# Mutating a minibinder against a methyltransferase DNA-binding domain protein

The target was the methylated-DNA-[protein]-cysteine S-methyltransferase DNA binding domain-containing protein.

Target sequence: MKPFTERAVNIIADIPQGKVMTYGQIAELAGSPRAARQVVRILHSMSEKYKLPWHRVLNSKGEIGFRDEEQMMGQRLSLEAEGVHFIGNNRIELGKYQHHPESEWNTHTEVSIKQTENEGK

Starting binder sequence: QSKKPIKYLSRFYKNFIYLIAYNLSPKQITEILSKFYLYYAKKNPKKAKKLLKKFLKIIKKLKQ

Folding the sequences together gives this model.
């Protein structure tokens, strides 16, 4: 697996329930800021294999990227079940729900505790 | 076997079923499937009933 793909898969897999990230955000953190389309391709090809929470990934406007009605509804219902509130047909308030894993990574001197998995900050 | 039970579903529905089975609790899954059924049933009730049955069967298999 390519390093970018592996990093993107790991970033997506770690998005907490009730939180979201954007395609561009994931691409940047995976090491290629302009590769948002490649993140879409990764989600399409690898979500089943790696059990990725692809419903937690939105566009930069906080909108569901699918135009197909059934796909849009499936993603919306999945996010709503996690407590995410939509402010329109397919849009959320990113400021409220966007996950920023880099803030935890930037404390990389915290070697003794795995705080990211147990919800314990 | 993923080929047989999922063959009649679009790639999206297959990924959707895996998503809810692996990432969400039974309560969340029940809520999603109920709302999905109600939404789709108005548009195509025969297809909605068929999809719900397939979703439940696949989810049971995935969760053992």
């Amino acid at each position: 697996m390519k390093p970018f793909t592996e990093r993107a898969v790991n970033i997506i897999a770690d998005i907490p329930q009730g939180k979201v990230m954007t395609y561009g955000q994931i691409a940047e953190l995976a090491g290629s800021p302009r590769a948002a389309r490649q993140v879409v391709r990764i989600l399409h090809s690898m979500s089943e294999k790696y059990k990725l929470p692809w419903h937690r990934v939105l566009n930069s406007k906080g909108e569901i990227g699918f135009r197909d009605e059934e796909q849009m509804m499936g993603q919306r219902l999945s996010l709503e079940a996690e407590g995410v509130h939509f402010i329109g047909n397919n849009r959320i308030e990113l400021g409220k729900y966007q996950h920023h894993p880099e803030s935890e990574w930037n404390t990389h001197t915290e070697v003794s505790i795995k705080q990211t998995e147990n919800e314990g900050k | 076997q993923s080929k047989k039970p999922i063959k009649y579903l679009s790639r999206f529905y297959k990924n959707f079923i895996y998503l809810i089975a692996y990432n969400l609790s039974p309560k969340q899954i029940t809520e999603i499937l109920s709302k999905f059924y109600l939404y789709y049933a108005k548009k195509n009730p025969k297809k909605a009933k068929k999809l719900l049955k397939k979703f439940l069967k696949i989810i049971k298999k995935l969760k053992q």

All structures and binding outcomes described here were computed, not measured.

## Helix 2 and the loop beyond it

The first variant made three binder mutations: F16L, L19E and K43F. On helix 2, F16 had rested against target G74, and L19 against target W54 and H55; on helix 3, K43 had formed a salt bridge with target E69. The predicted change in binding was a decrease, so the starting design remained the running best. The variant could not be placed reliably on the target. Pressing a charge against aromatic rings and removing a salt bridge were both plausible costs.

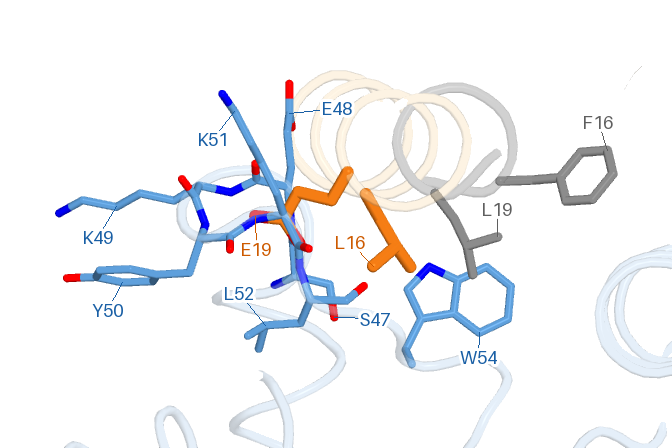
Binder L19E and F16L, laid onto the earlier pose near target K51, L52 and W54, with old side chains gray, new ones orange and target residues blue. Only one of the repeated predictions is pictured each time, with dashes for its possible hydrogen bonds; the text follows the consensus of the predictions, so the two can differ.

Y13Q replaced a binder tyrosine that had hydrogen-bonded to target E70. Grafting it onto the running best greatly improved the predicted grip on the target, and it was carried forward. Glutamine kept the hydrogen bond, while binder K43 lost its salt bridge with target E69, so the contacts did not explain the gain. Perhaps a smaller, flexible donor reached the carboxylate with less strain.

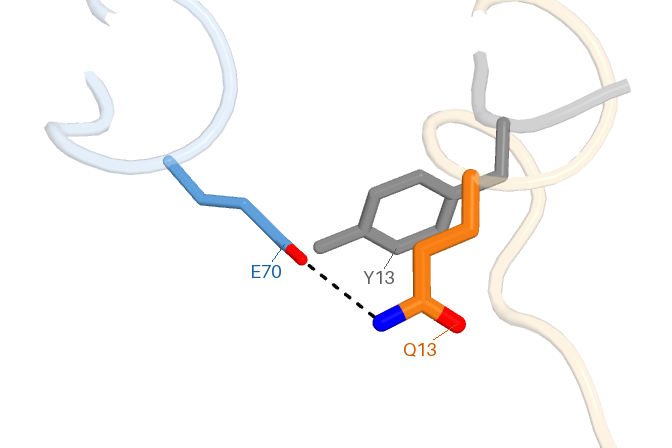
Binder Y13Q beside target E70.

Next came N15E, F16T and I32H. Binder N15 had only grazed target W54, F16 had covered target G74, and I32 had lain against target L77, S78 and A81. Together the mutations were predicted to weaken binding severely and were discarded. No dependable pose emerged. Exchanging two hydrophobic side chains for more polar ones probably spoiled the packing along that target helix, although no single mutation could be blamed.

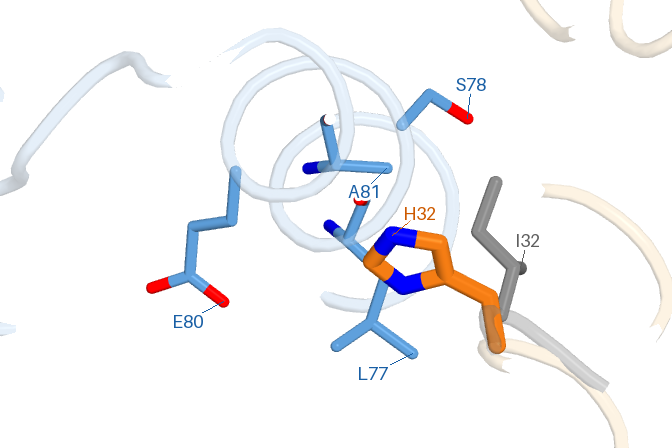
Binder I32H, laid onto the earlier pose near target L77, S78 and A81.

In the binder's loop, L24F enlarged a residue that had touched target S78 and E82. Upon this mutation, the complex was predicted to form about as readily, and the running best kept its leucine. The ring additionally reached target H55 and A81, but binder Q28 lost its hydrogen bond to target Q17 and its packing against target A81, and binder I32 left target S78. Gains and losses may have cancelled.

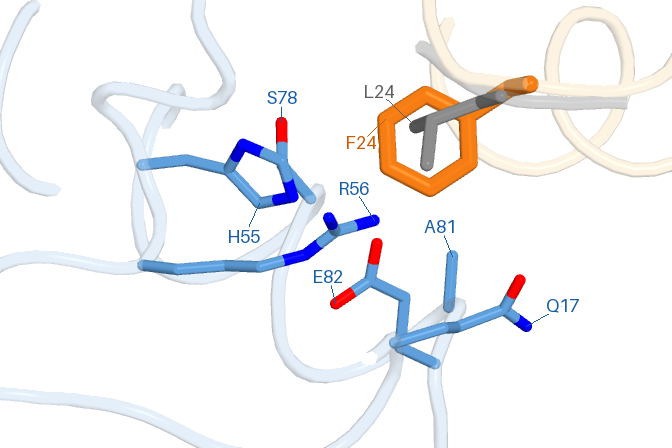
Binder L24F among target H55, S78, A81 and E82.

Another variant combined N15H, L19V and K35W. Binder N15 had brushed target W54, L19 had nestled against target P53, W54 and H55, and K35 had leaned on target L77. Predicted binding under these mutations was badly impaired, and none was kept. With no trustworthy pose, the cause remained uncertain. Valine is shorter than leucine and less suited to a helix, while the two new rings may have been hard to accommodate.

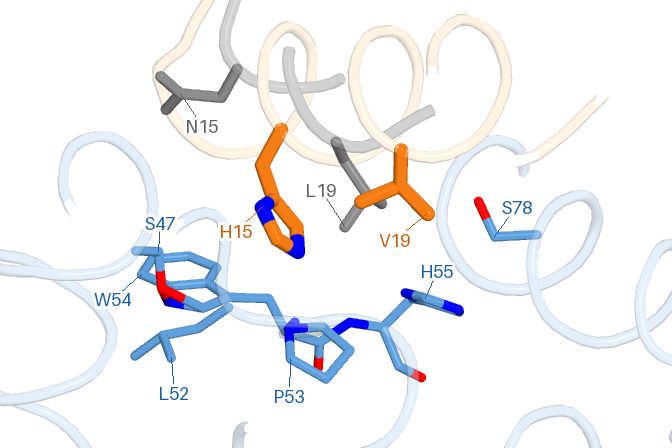
Binder L19V and N15H near target P53, W54 and H55.

Y22W and Y40M were then tried together with L24F. Binder Y22 had lain against target K51, L24 against target S78 and E82, and Y40 had both touched and hydrogen-bonded to target E70. The computed change in binding was a large increase, and all three entered the running best.

Binder W22 stayed on target K51, F24 added target A81, and M40 touched target E70 without a hydrogen bond. Elsewhere, binder F12 reached target F66, and binder Y39 and K43 regained polar contacts with target E69, although binder N23 and Q28 lost contacts. A broader ring over the lysine and a flexible methionine may have let the helices settle better. Since L24F alone had made little difference, the gain presumably needed at least one of its companions.

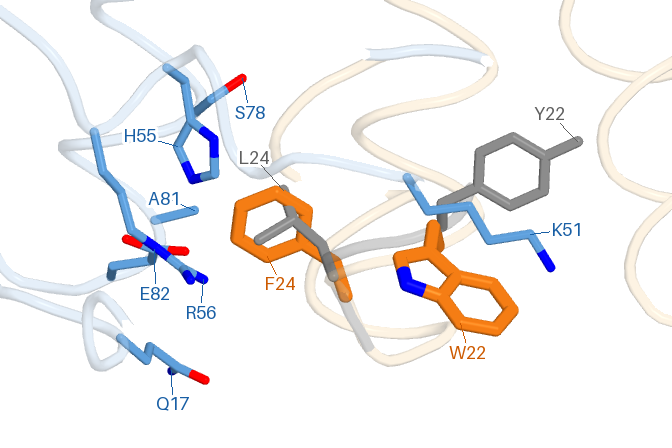
Binder L24F and Y22W near target K51, S78, A81 and E82.

## The W54 patch and the E69–L77 stretch of the target

R11K, L19N and L33F came as a set. Binder R11 had rested on target H44 and L19 on target P53, W54 and H55, while L33 had made no lasting target contact. Grafting the set onto the running best loosened its modelled grip, so it was dropped. Binder K11 only skimmed target H44, and F33 still had no steady partner. N19 touched target W54 and hydrogen-bonded to target H55, but that bond may not have repaid the cost of stripping water from an amide.

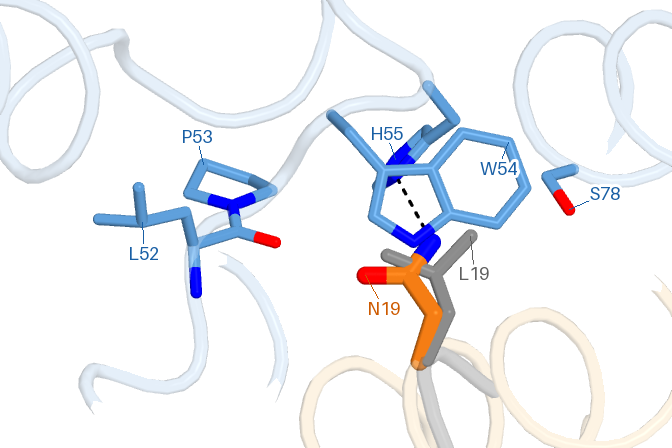
Binder L19N beside target P53, W54 and H55.

L19W and F36M altered that same binder leucine and a helix 3 phenylalanine that had spanned target E70, G74 and L77. The pair sharply weakened predicted binding and was set aside. No reliable arrangement of the complex was found. Tryptophan may have been too bulky for the leucine's place, and methionine may have lacked the flat face that fits over a glycine.

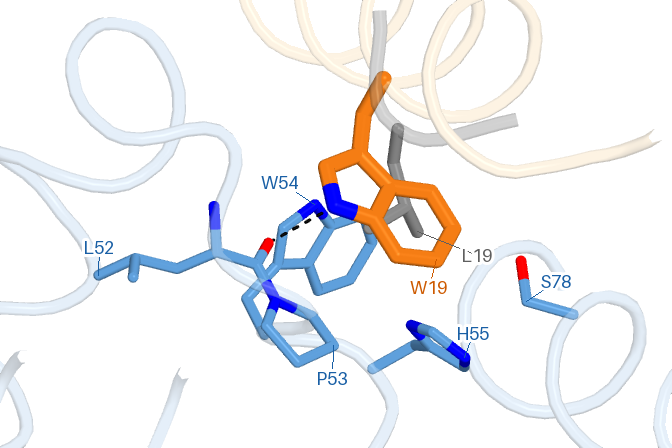
Binder L19W near target P53, W54 and H55.

N15K was paired with Y39F. Binder N15 by now sat against target W54, while Y39 touched target E69 and M73 and hydrogen-bonded to the glutamate. Upon these mutations, the complex was expected to form more readily, and both joined the running best. Each new side chain kept its predecessor's packing partners, and the hydrogen bond went with the hydroxyl. Lysine can interact favorably with a tryptophan ring, and phenylalanine is easier to bury than tyrosine; either might have supplied the gain.

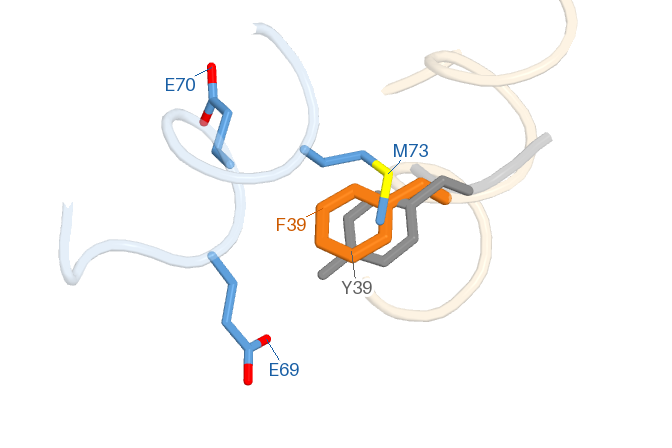
Binder Y39F beside target E69, E70 and M73.

L19F and F36W enlarged two binder residues, the first lying against target W54 and H55 and the second against target E70, G74 and L77. Modelled binding under this pair was greatly impaired, and the running best stood. F19 kept the leucine's partners, but W36 lost target G74, and binder R11 no longer packed against target H44. The larger rings probably held the surfaces apart, suggesting that fit mattered as well as hydrophobicity.

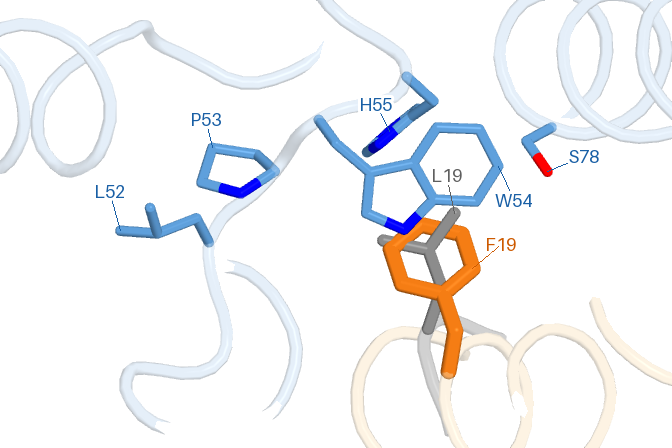
Binder L19F next to target W54 and H55.

## The loop and the binder's N-terminal side

K15V and F24N changed the binder lysine on target W54 and the loop ring on target S78, A81 and E82. The predicted effect on binding was a large decrease, and neither was retained. Binder V15 touched target S47, E48 and W54, and binder K14 gained a salt bridge with target E48, but N24 scarcely reached target A81. Losing the loop's hydrophobic cover may have outweighed the additions, though valine could also have strained helix 2.

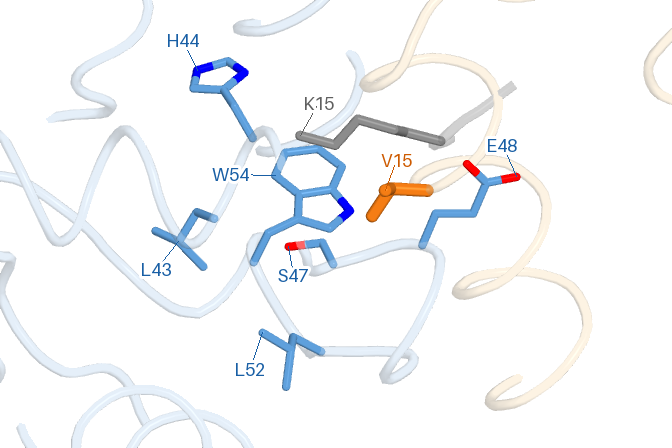
Binder K15V near target S47, E48 and W54.

R11E and K14D reversed two binder charges. R11 had lain against target H44 and hydrogen-bonded to its backbone and side chain, whereas K14 had no persistent contact in the running best. Adding the pair loosened the predicted grip considerably, so it was rejected. Neither acid held a target contact, and binder K15 moved from target W54 to the backbone of target H44. A carboxylate cannot replace arginine as a hydrogen-bond donor, and nearby target E48 may have repelled the new charges.

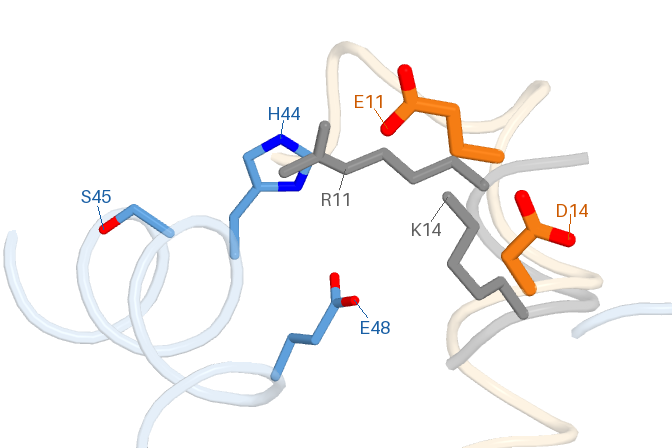
Binder R11E and K14D near target H44, S45 and E48.

P5E replaced a proline in the binder's first helix that had no stable contact with the target. It left predicted binding essentially unchanged and was not adopted. The glutamate found no partner either, probably because this position lay too far from the interface to matter.

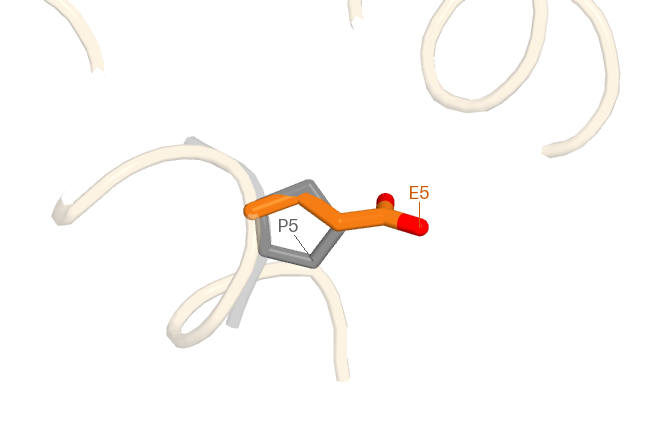
Binder P5E, with no target residue close enough to be drawn.

R11F, K15N and F39Q followed. Binder R11 had hydrogen-bonded to target H44, K15 had touched target W54, and F39 had covered target E69 and M73. With these mutations, the complex was predicted to form far less readily, and the running best was retained. F11 touched target H44 without hydrogen bonds, N15 stayed on target W54, and Q39 kept only target M73. The likely costs were the arginine's polar contacts and the ring's packing at binder position 39.

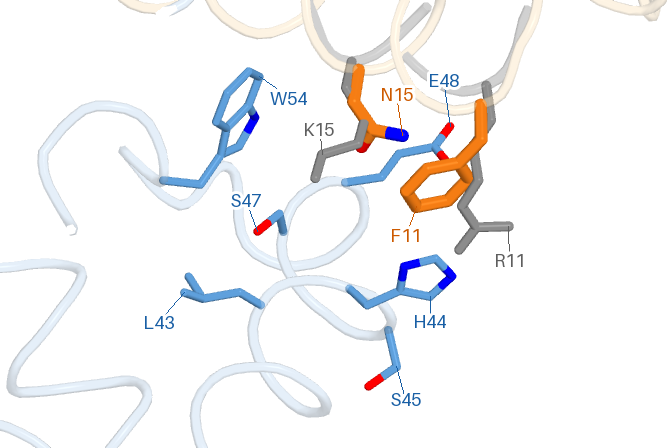
Binder K15N and R11F near target H44, S47 and W54.

## Across the face of binder helices 2 and 3

F16K and I20L altered the binder ring over target G74 and an isoleucine that had just brushed target S78. Computed binding under the pair was severely impaired, and both were discarded. The binder shifted: K16 had no steady partner, L20 met target H55, F12 left target E70 and Q71, and Q13 lost its hydrogen bond to target E70. Glycine leaves a shallow hollow on a helix, which a ring probably filled better than a charged chain could.

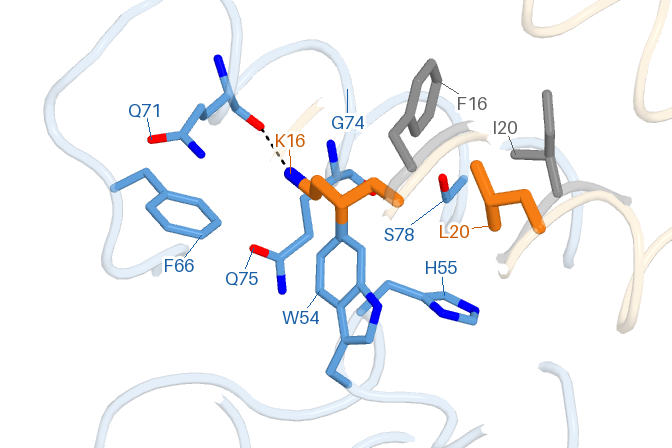
Binder F16K and I20L near target H55, G74 and S78.

Q28E placed a charge on a binder residue that by now only grazed target A81. The predicted change in binding was negligible, and the glutamine stayed. Glutamate made the same glancing contact, suggesting an edge position where either side chain could remain in water.

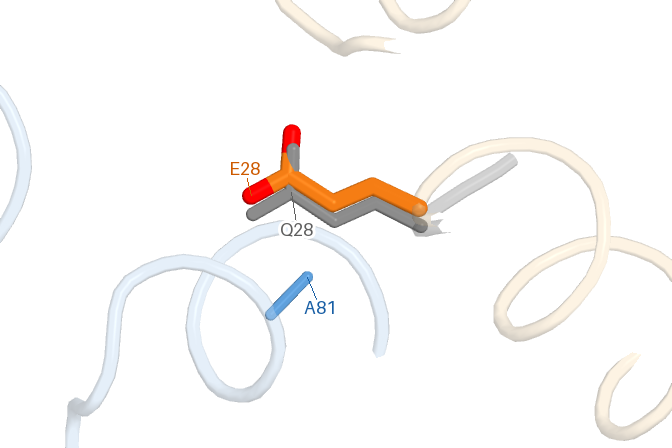
Binder Q28E beside target A81.

R11K, K15E and F39H revisited the binder arginine on target H44, the lysine on target W54 and the phenylalanine on target E69 and M73. Grafting them onto the running best loosened its predicted grip, and they were not kept. K11 retained packing and the backbone hydrogen bond at target H44 but lost the bond to its side chain. E15 still touched target W54, and H39 touched only target M73. Lysine seemed a partial substitute for arginine, though its effect was not isolated.

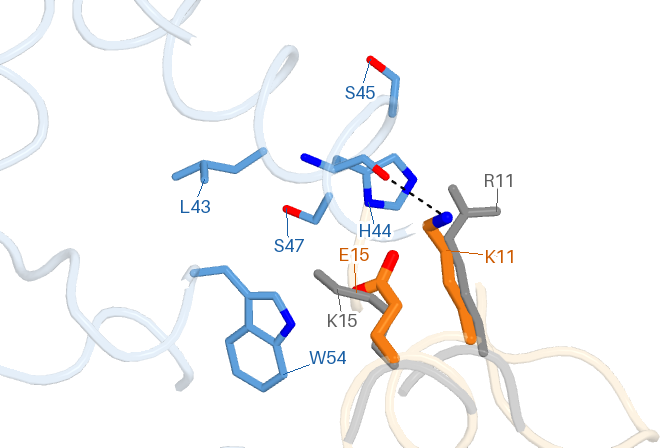
Binder K15E and R11K near target H44, S47 and W54.

F12M, Q13Y and F36A were made together. Binder F12 had sat among target W54, F66, E70 and Q71, Q13 had hydrogen-bonded to target E70, and F36 had covered target E70, G74 and L77. The mutations greatly weakened modelled binding and were dropped. M12 kept only target Q71, A36 touched only target M73, and Y13 both touched and hydrogen-bonded to target E70. Removing two rings probably hollowed out the interface, and Q13Y also undid an earlier predicted gain.

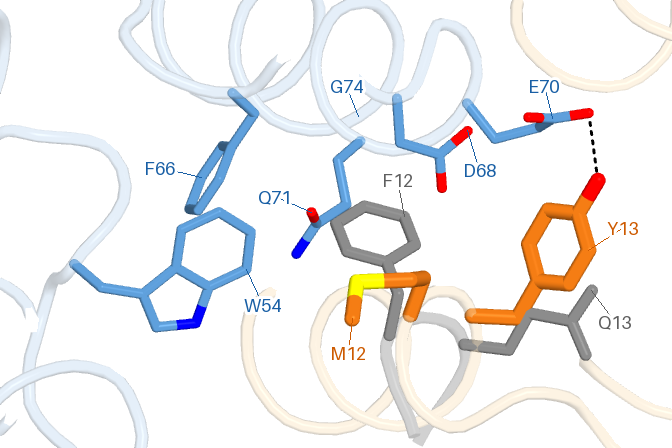
Binder F12M and Q13Y among target W54, F66, E70 and Q71.

## The whole interface

The best design overall carried Y13Q, N15K, Y22W, L24F, Y39F and Y40M. It was predicted to bind far better than the start, and its interface was modelled with confidence.

Final binder sequence: QSKKPIKYLSRFQKKFIYLIAWNFSPKQITEILSKFYLFMAKKNPKKAKKLLKKFLKIIKKLKQ

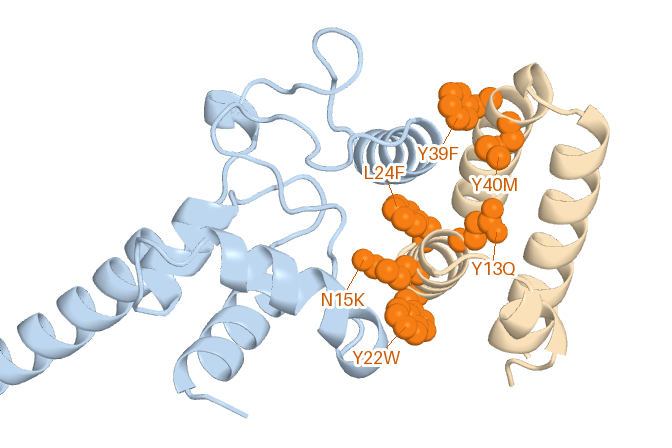
The final complex, with the target pale blue, the binder pale orange and side chains that differ from the start shown as orange spheres.

The predictions favored a closely fitted hydrophobic center: binder F12 between target W54 and Q71, F16 and F36 over target G74, L19 on target W54 and H55, and I32 on target L77 and A81. Every variant that changed one of these fared worse, although each carried more than one mutation. At binder position 19, that held for smaller, larger, polar and charged replacements alike.

Around that center, the clearest predicted preference, isolated by a single mutation, was glutamine over tyrosine at binder position 13, facing target E70. Combined mutations supported arginine at binder position 11 for hydrogen bonds to target H44, lysine at 15 against target W54, and aromatic rings at 22, 24 and 39 against target K51, A81 and M73, respectively. Binder M40 on target E70 and K43 paired with target E69 completed that edge.

The predictions argued against putting polar groups in the center, resizing its side chains, giving up the loop's hydrophobic residue, or placing acids near target H44 and E48. They were largely indifferent to glutamate at binder positions 5 and 28, and they favored a well-fitted center over extra contacts gained at its expense.